# A nanobody against a Thermomonosporaceae ester cyclase

Target, the ester cyclase: MAVDGDAADAERLGDLLHDAFNAHDHAAEGVFTPDFRSHPLGTTGPEAVTRAWTALHAVHPEARVVVEDLLVDGDRAAVRTSVHGTGTPEPPTILEIVHTRDGRVAEVWGLTDLTSRTPPR

Starting nanobody: EVQLVESGGGLVQPGGSLRLSCAASGSISGFNIQAWYRQAPGKGRELVAGISDGGSTSYADSVKGRFTISRDNAKNTLYLQMNSLRPEDTAVYYCAFYRLNWFSPGFEEYWGQGTLVTVSS

The predicted pose of the binder on its target:
Amino acid sequence: MAVDGDAADAERLGDLLHDAFNAHDHAAEGVFTPDFRSHPLGTTGPEAVTRAWTALHAVHPEARVVVEDLLVDGDRAAVRTSVHGTGTPEPPTILEIVHTRDGRVAEVWGLTDLTSRTPPR
Amino acid sequence: EVQLVESGGGLVQPGGSLRLSCAASGSISGFNIQAWYRQAPGKGRELVAGISDGGSTSYADSVKGRFTISRDNAKNTLYLQMNSLRPEDTAVYYCAFYRLNWFSPGFEEYWGQGTLVTVSS
């Protein structure tokens, strides 16, 4: 049975992650666990992610993300986001599965929407 | 995977110029952001300049007006032209390339080995 605190943590975490990126809070204190794992990158710790945020906002200061869908089950969430302000013809879409722990993002899997990058016919 | 090799560092007097190069082992056209970082002794690594795949550029305030980032896609090379060098520009300079896996779950991040720039009389 999902505990209300767990569901609230996952939902709030979607807000935390979105808000930190959009506010250019590249220290991202309180967003990730110290042992955060990114499966797409094969990294441990949040530094690779926050460094990439810094680089992105340096060249695209208007870049922001929009949470388009959020499905929560306990300490896990499936999130669909779109990325805006990067000059692409269509905003890229990202699908993620996020695990949370202690109100922070602890683990992520994800794929980018390849349809938005398919060459025109 | 891509390998990055920086060159062009050296000893230069204040007011002098250097041009750094970052040669990639393969095509750089698939990378969304290319950047130069530097790390002075005893300090953290800081973003110096970035360029997007669309050509948007950004610079740290400390180098704006003195440094110019550019690239040559045909030669798979990123450049940093450094003019009016100051002792505080002394650092190991690194190039970094970022490939789309926006925001979270993370970015492909590739680093060079670094090239030392020493500004001293």

Residues are numbered sequentially along each chain, not by an antibody scheme. All structures and changes in binding were computed, and none was confirmed by measurement.

The site centred on a target helix bearing R51, A52, A55, L56 and V59. The binder's I33, S52, S58 and Y98 lay along it, and its E109 formed a salt bridge with target R51. The binder's CDR3 loop also reached target strand residues V108 and T112.

## Trial 1: G106F

Against the starting design, G106F left predicted affinity about level. The CDR3 glycine had only grazed target S38, L41 and V49, whereas phenylalanine settled against F36, L41, V49 and V108. The binder also shifted, bringing its F107 onto target L56, but the added hydrophobic contact gave no net gain.

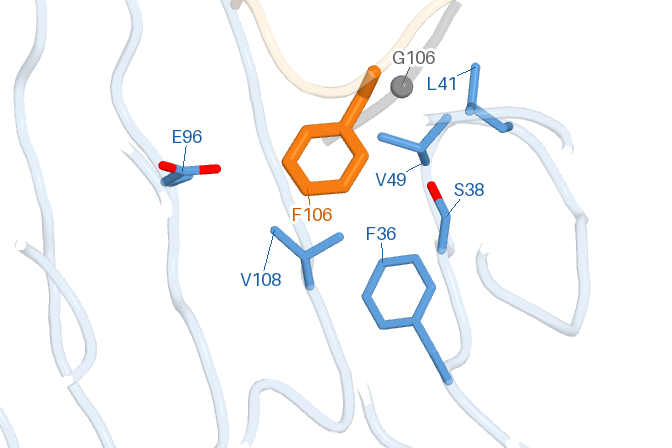
G106F near target F36, L41, V49 and V108, with the old side chain gray, the new one orange and target residues blue. Each close-up shows one of several predicted models, with close polar atoms joined by dashes; the text goes by what most predictions agree on, which may be fewer bonds.

## Trial 2: S52K

By prediction, S52K appeared to compromise binding. The CDR2 serine had rested against target V59 and H60, and the lysine variant could not be placed reliably. A long, charged side chain may have been hard to accommodate there.

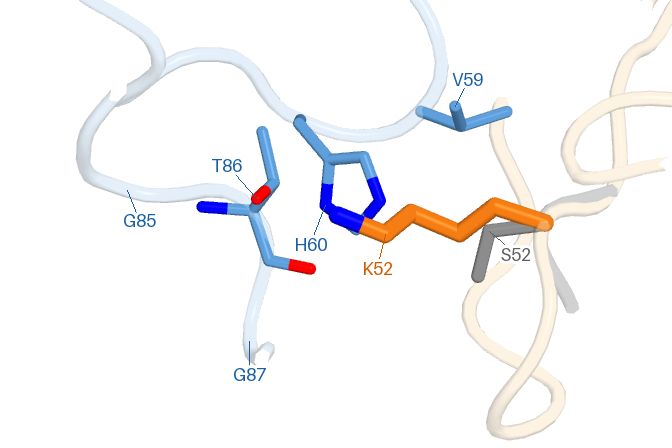
S52K near target V59 and H60, with the variant laid onto the earlier design's pose.

## Trial 3: G106S

The predicted result for G106S was a neutral change. Serine made contact with target L41, which glycine had only brushed, and in a shifted pose binder S52 hydrogen-bonded to target H60. Neither a small polar group nor a large ring at 106 had improved the starting design.

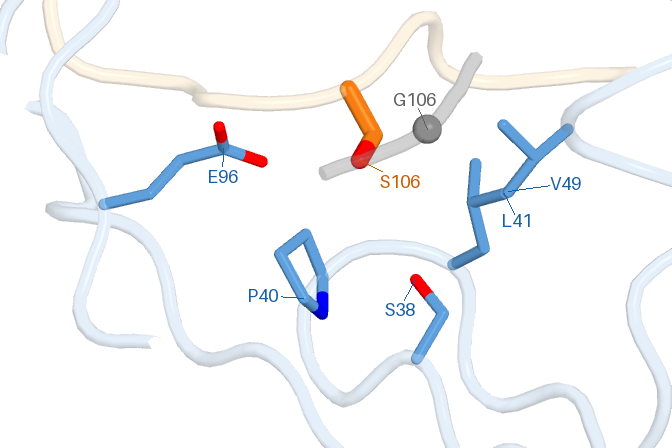
G106S near target S38, L41 and V49.

## Trial 4: Y98F

Introducing Y98F lowered predicted affinity. The CDR3 tyrosine had covered target A52 and A55; without its hydroxyl, no dependable binding arrangement emerged. No hydrogen bond from that hydroxyl to the target had been seen, so the contacts left the loss unexplained.

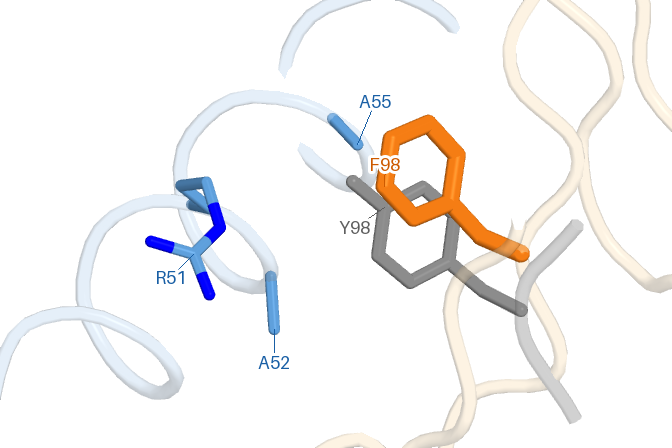
Y98F near target R51, A52 and A55.

## Trial 5: S58G and W102R

Together, S58G and W102R greatly raised predicted affinity, and this variant became the running best. In CDR2, S58 had touched target A58 and V59 and hydrogen-bonded to the A58 backbone; glycine kept only faint contact. In CDR3, W102 had leaned on target L56, whereas R102 formed a backbone-to-backbone hydrogen bond with target T112. The binder repositioned, and its framework Y37 bonded to the backbone of target R51. The gain may have come from this reseating, and neither substitution could be credited alone.

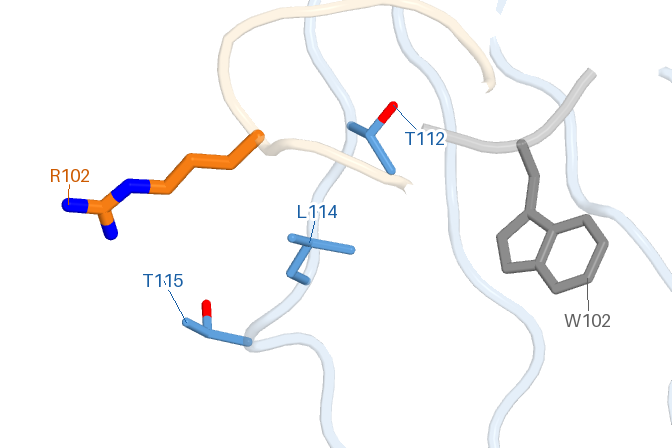
W102R near target T112 and L114, with the old binder laid onto the new pose.

## Trial 6: N101G

N101G appeared to weaken modelled binding. Asparagine and glycine alike only skimmed target T112 and L114, and binder S104 gained contact with target I94. The contacts did not account for the decline, though glycine may have loosened the loop.

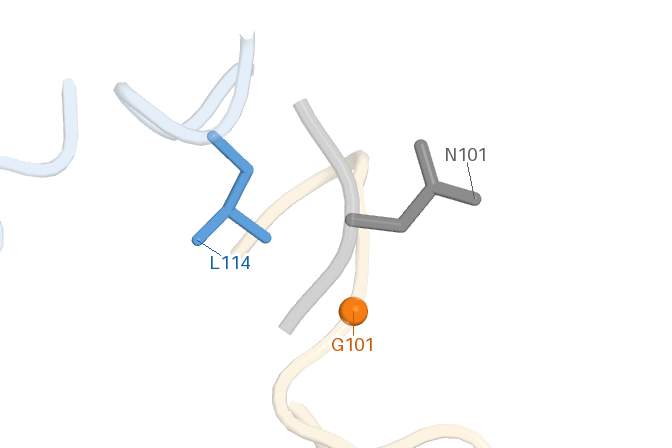
N101G near target L114.

## Trial 7: R102Q

R102Q was computed to be a neutral change, and arginine was retained. The backbone bond to target T112 gave way to light contact with L111, T112 and L114, while binder S104 met target P40. Neither the positive charge nor that particular bond seemed essential.

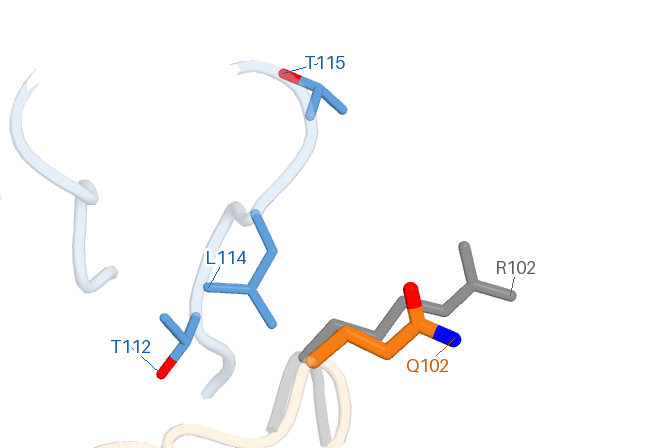
R102Q near target T112 and L114.

## Trial 8: Y98W

Putting Y98W into the binder lowered its expected affinity. Tryptophan kept tyrosine's contacts with target A52 and A55 and added R51, while binder L47 reached target A58. Broader contact did not help. With phenylalanine also unfavorable, the position seemed to need tyrosine's particular shape and polarity.

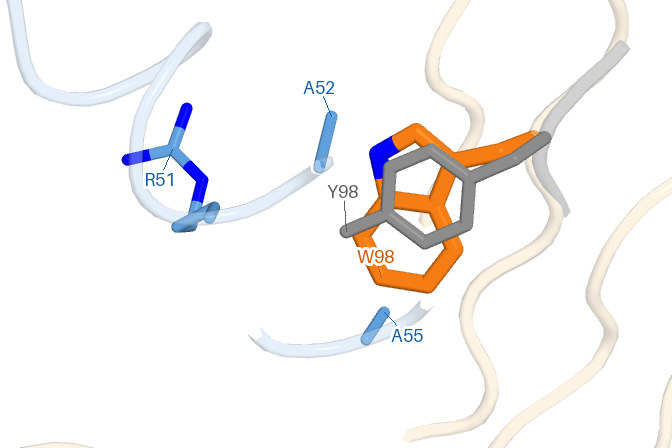
Y98W near target R51, A52 and A55.

## Trial 9: G106F

With the running best as the baseline, G106F raised predicted affinity and was carried forward. Glycine's backbone had been hydrogen-bonded to target T112; phenylalanine instead nestled among S38, L41, V49 and V108, a largely nonpolar patch suited to an aromatic ring. The same substitution had been neutral in trial 1, so the reseated binder probably presented the ring more favorably.

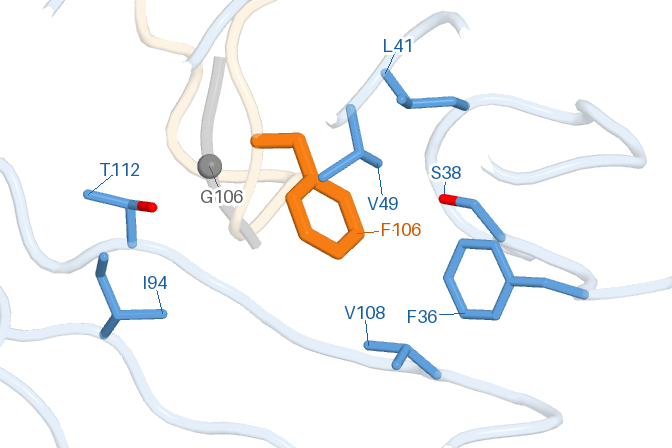
G106F near target S38, L41, V49 and V108.

## Trial 10: I33P and S104Y

In the prediction, I33P with S104Y appeared to compromise binding severely. Proline in CDR1 kept isoleucine's contacts with target A55, L56 and V59. Y104 kept serine's backbone bond to target T112 and reached F21, V65, V83 and I94. Binder L47 gained target A55, but binder L100 lost target L114. Either proline's constrained backbone or tyrosine's bulk could have been responsible.

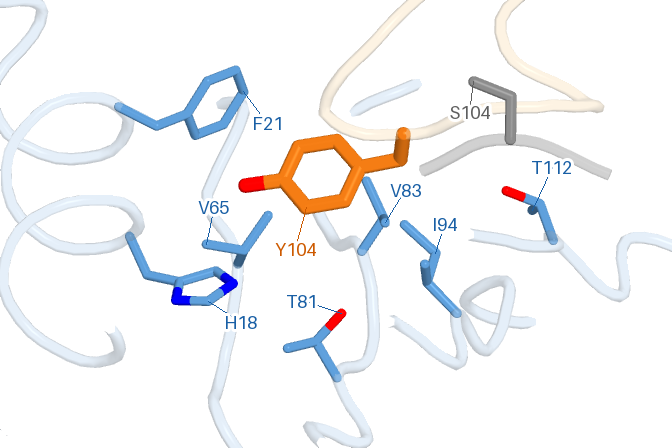
S104Y near target F21, V65, V83 and I94, with the old binder laid onto the new pose.

## Trial 11: N101L

The computed outcome for N101L was a large setback. Leucine lay against target P40, whereas asparagine had been loosely beside T112 and L114. Binder P105 gained target I94, but binder R102 and S104 both lost their backbone bonds to target T112. Taken with N101G, this suggested that asparagine helped shape the loop despite its scant target contact.

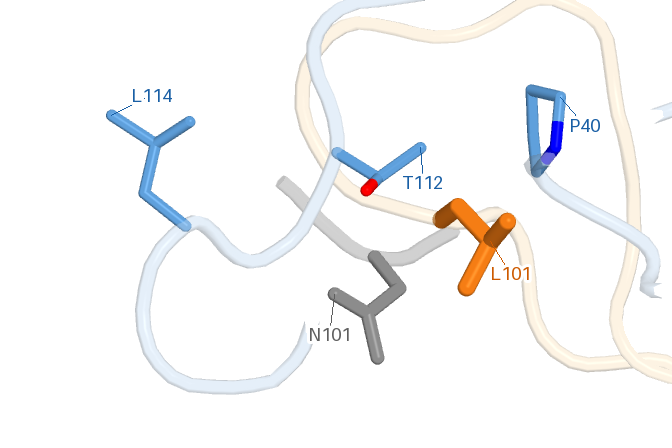
N101L near target P40, T112 and L114.

## Trial 12: S104T and P105L

Introducing S104T and P105L sharply lowered predicted affinity. T104 exchanged serine's backbone bond to target T112 for a hydrogen bond to E96 and contact with P40 and L41. Proline had sat against target P40, E96 and G110; L105 reached F21, V65 and I94 and bonded to E96 through its backbone. Neighboring binder residues found new partners, but L100 lost target L114 and F106 lost target S38. The loop appeared to have rearranged unfavorably, with neither substitution isolated as the cause.

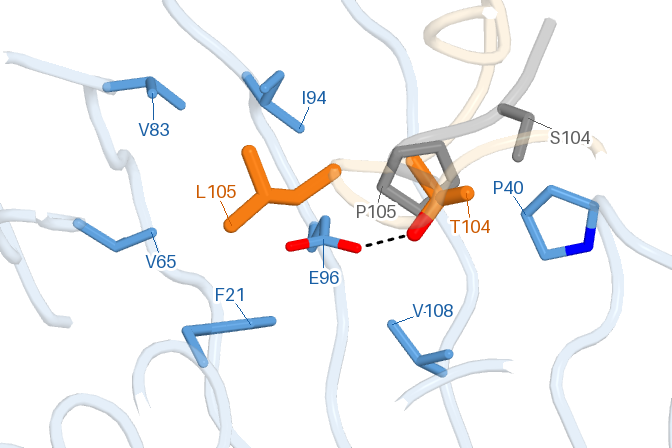
S104T and P105L near target F21, P40, V65, I94 and E96.

## Trial 13: S104A

Relative to the running best, S104A reduced predicted affinity. Alanine preserved the backbone bond to target T112, yet binder F106 lost contact with target S38. The serine hydroxyl may have supported the local loop shape, which would make both its polarity and its small size useful.

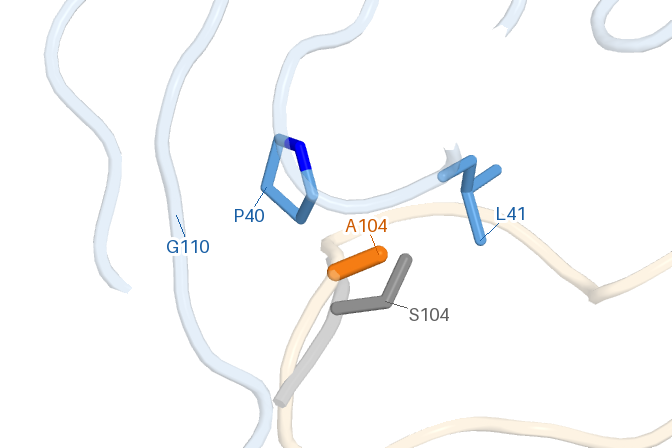
S104A near target P40, L41 and G110.

## Trial 14: E109Y

E109Y appeared to impair modelled binding badly. The CDR3 glutamate's salt bridge with target R51 vanished, and tyrosine lay against target L41. As the binder moved, its L47, F103 and F107 made new contacts, but its Y98 left target A55 and its S104 lost the bond to target T112. The charge pair had probably helped hold the whole interface in register.

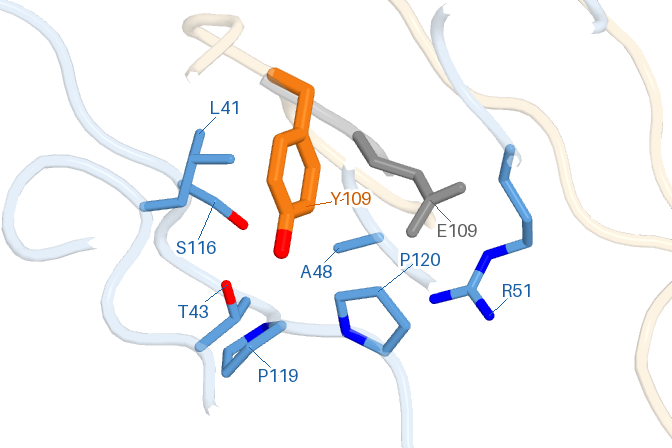
E109Y near target L41 and R51.

## Trial 15: R102W

The prediction for R102W, which restored the starting residue, was a large setback. Tryptophan contacted target I94 and L114 in place of arginine's backbone bond to T112. The pose changed, separating binder L100, S104 and F106 from target L114, T112 and S38, respectively. Since glutamine had been tolerated, the bulky ring was a likelier cause than the lost charge. This suggested that removing tryptophan had mattered in trial 5, though the role of S58G remained untested.

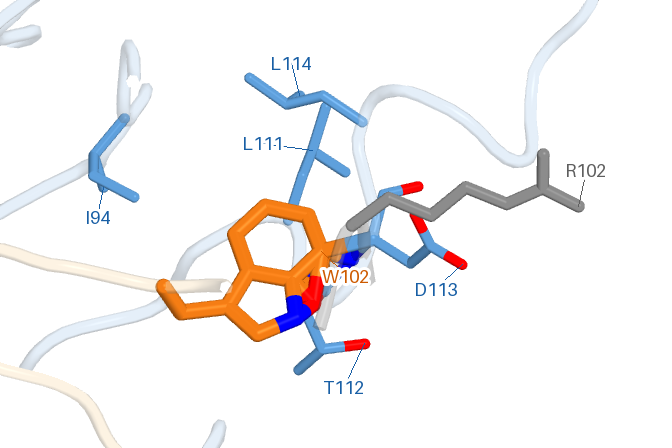
R102W near target I94, T112 and L114, with the old binder laid onto the new pose.

## The final design

The overall best was the design from trial 9, carrying S58G, W102R and G106F. It was predicted to bind far better than the start, with moderate confidence in the modelled interface.

Final nanobody: EVQLVESGGGLVQPGGSLRLSCAASGSISGFNIQAWYRQAPGKGRELVAGISDGGSTGYADSVKGRFTISRDNAKNTLYLQMNSLRPEDTAVYYCAFYRLNRFSPFFEEYWGQGTLVTVSS

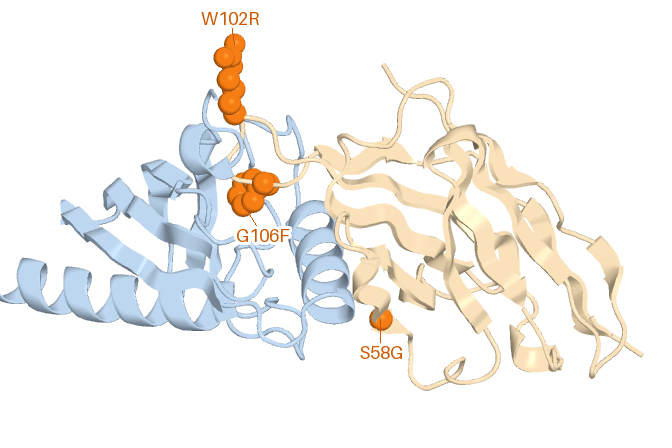
The final complex, with the target pale blue, the binder pale orange and side chains that differ from the start as orange spheres.

## What this target wants from a binder

Along the target helix, the predictions favored an acidic residue at binder 109 opposite target R51, tyrosine at 98 over target A52 and A55, and serine over lysine at 52, beside target V59 and H60. Binder Y37, L47 and W111 from the framework, with I33 and F107, completed this face but were not varied individually.

At the target's strands and neighboring loops, the predictions favored phenylalanine at binder 106 against target L41, V49 and V108, once G58 and R102 were in place. They also favored a CDR3 backbone lying along target T112, with asparagine at 101, a flexible polar residue such as arginine or glutamine at 102, and serine at 104 followed by the original proline.

The changes to avoid were loss of the salt bridge, replacement of Y98, N101 or S104, and tryptophan at 102. Larger hydrophobic side chains in the stretch from 101 to 105 repeatedly found new contacts, but the variants carrying them lost established ones and were predicted to bind much more weakly.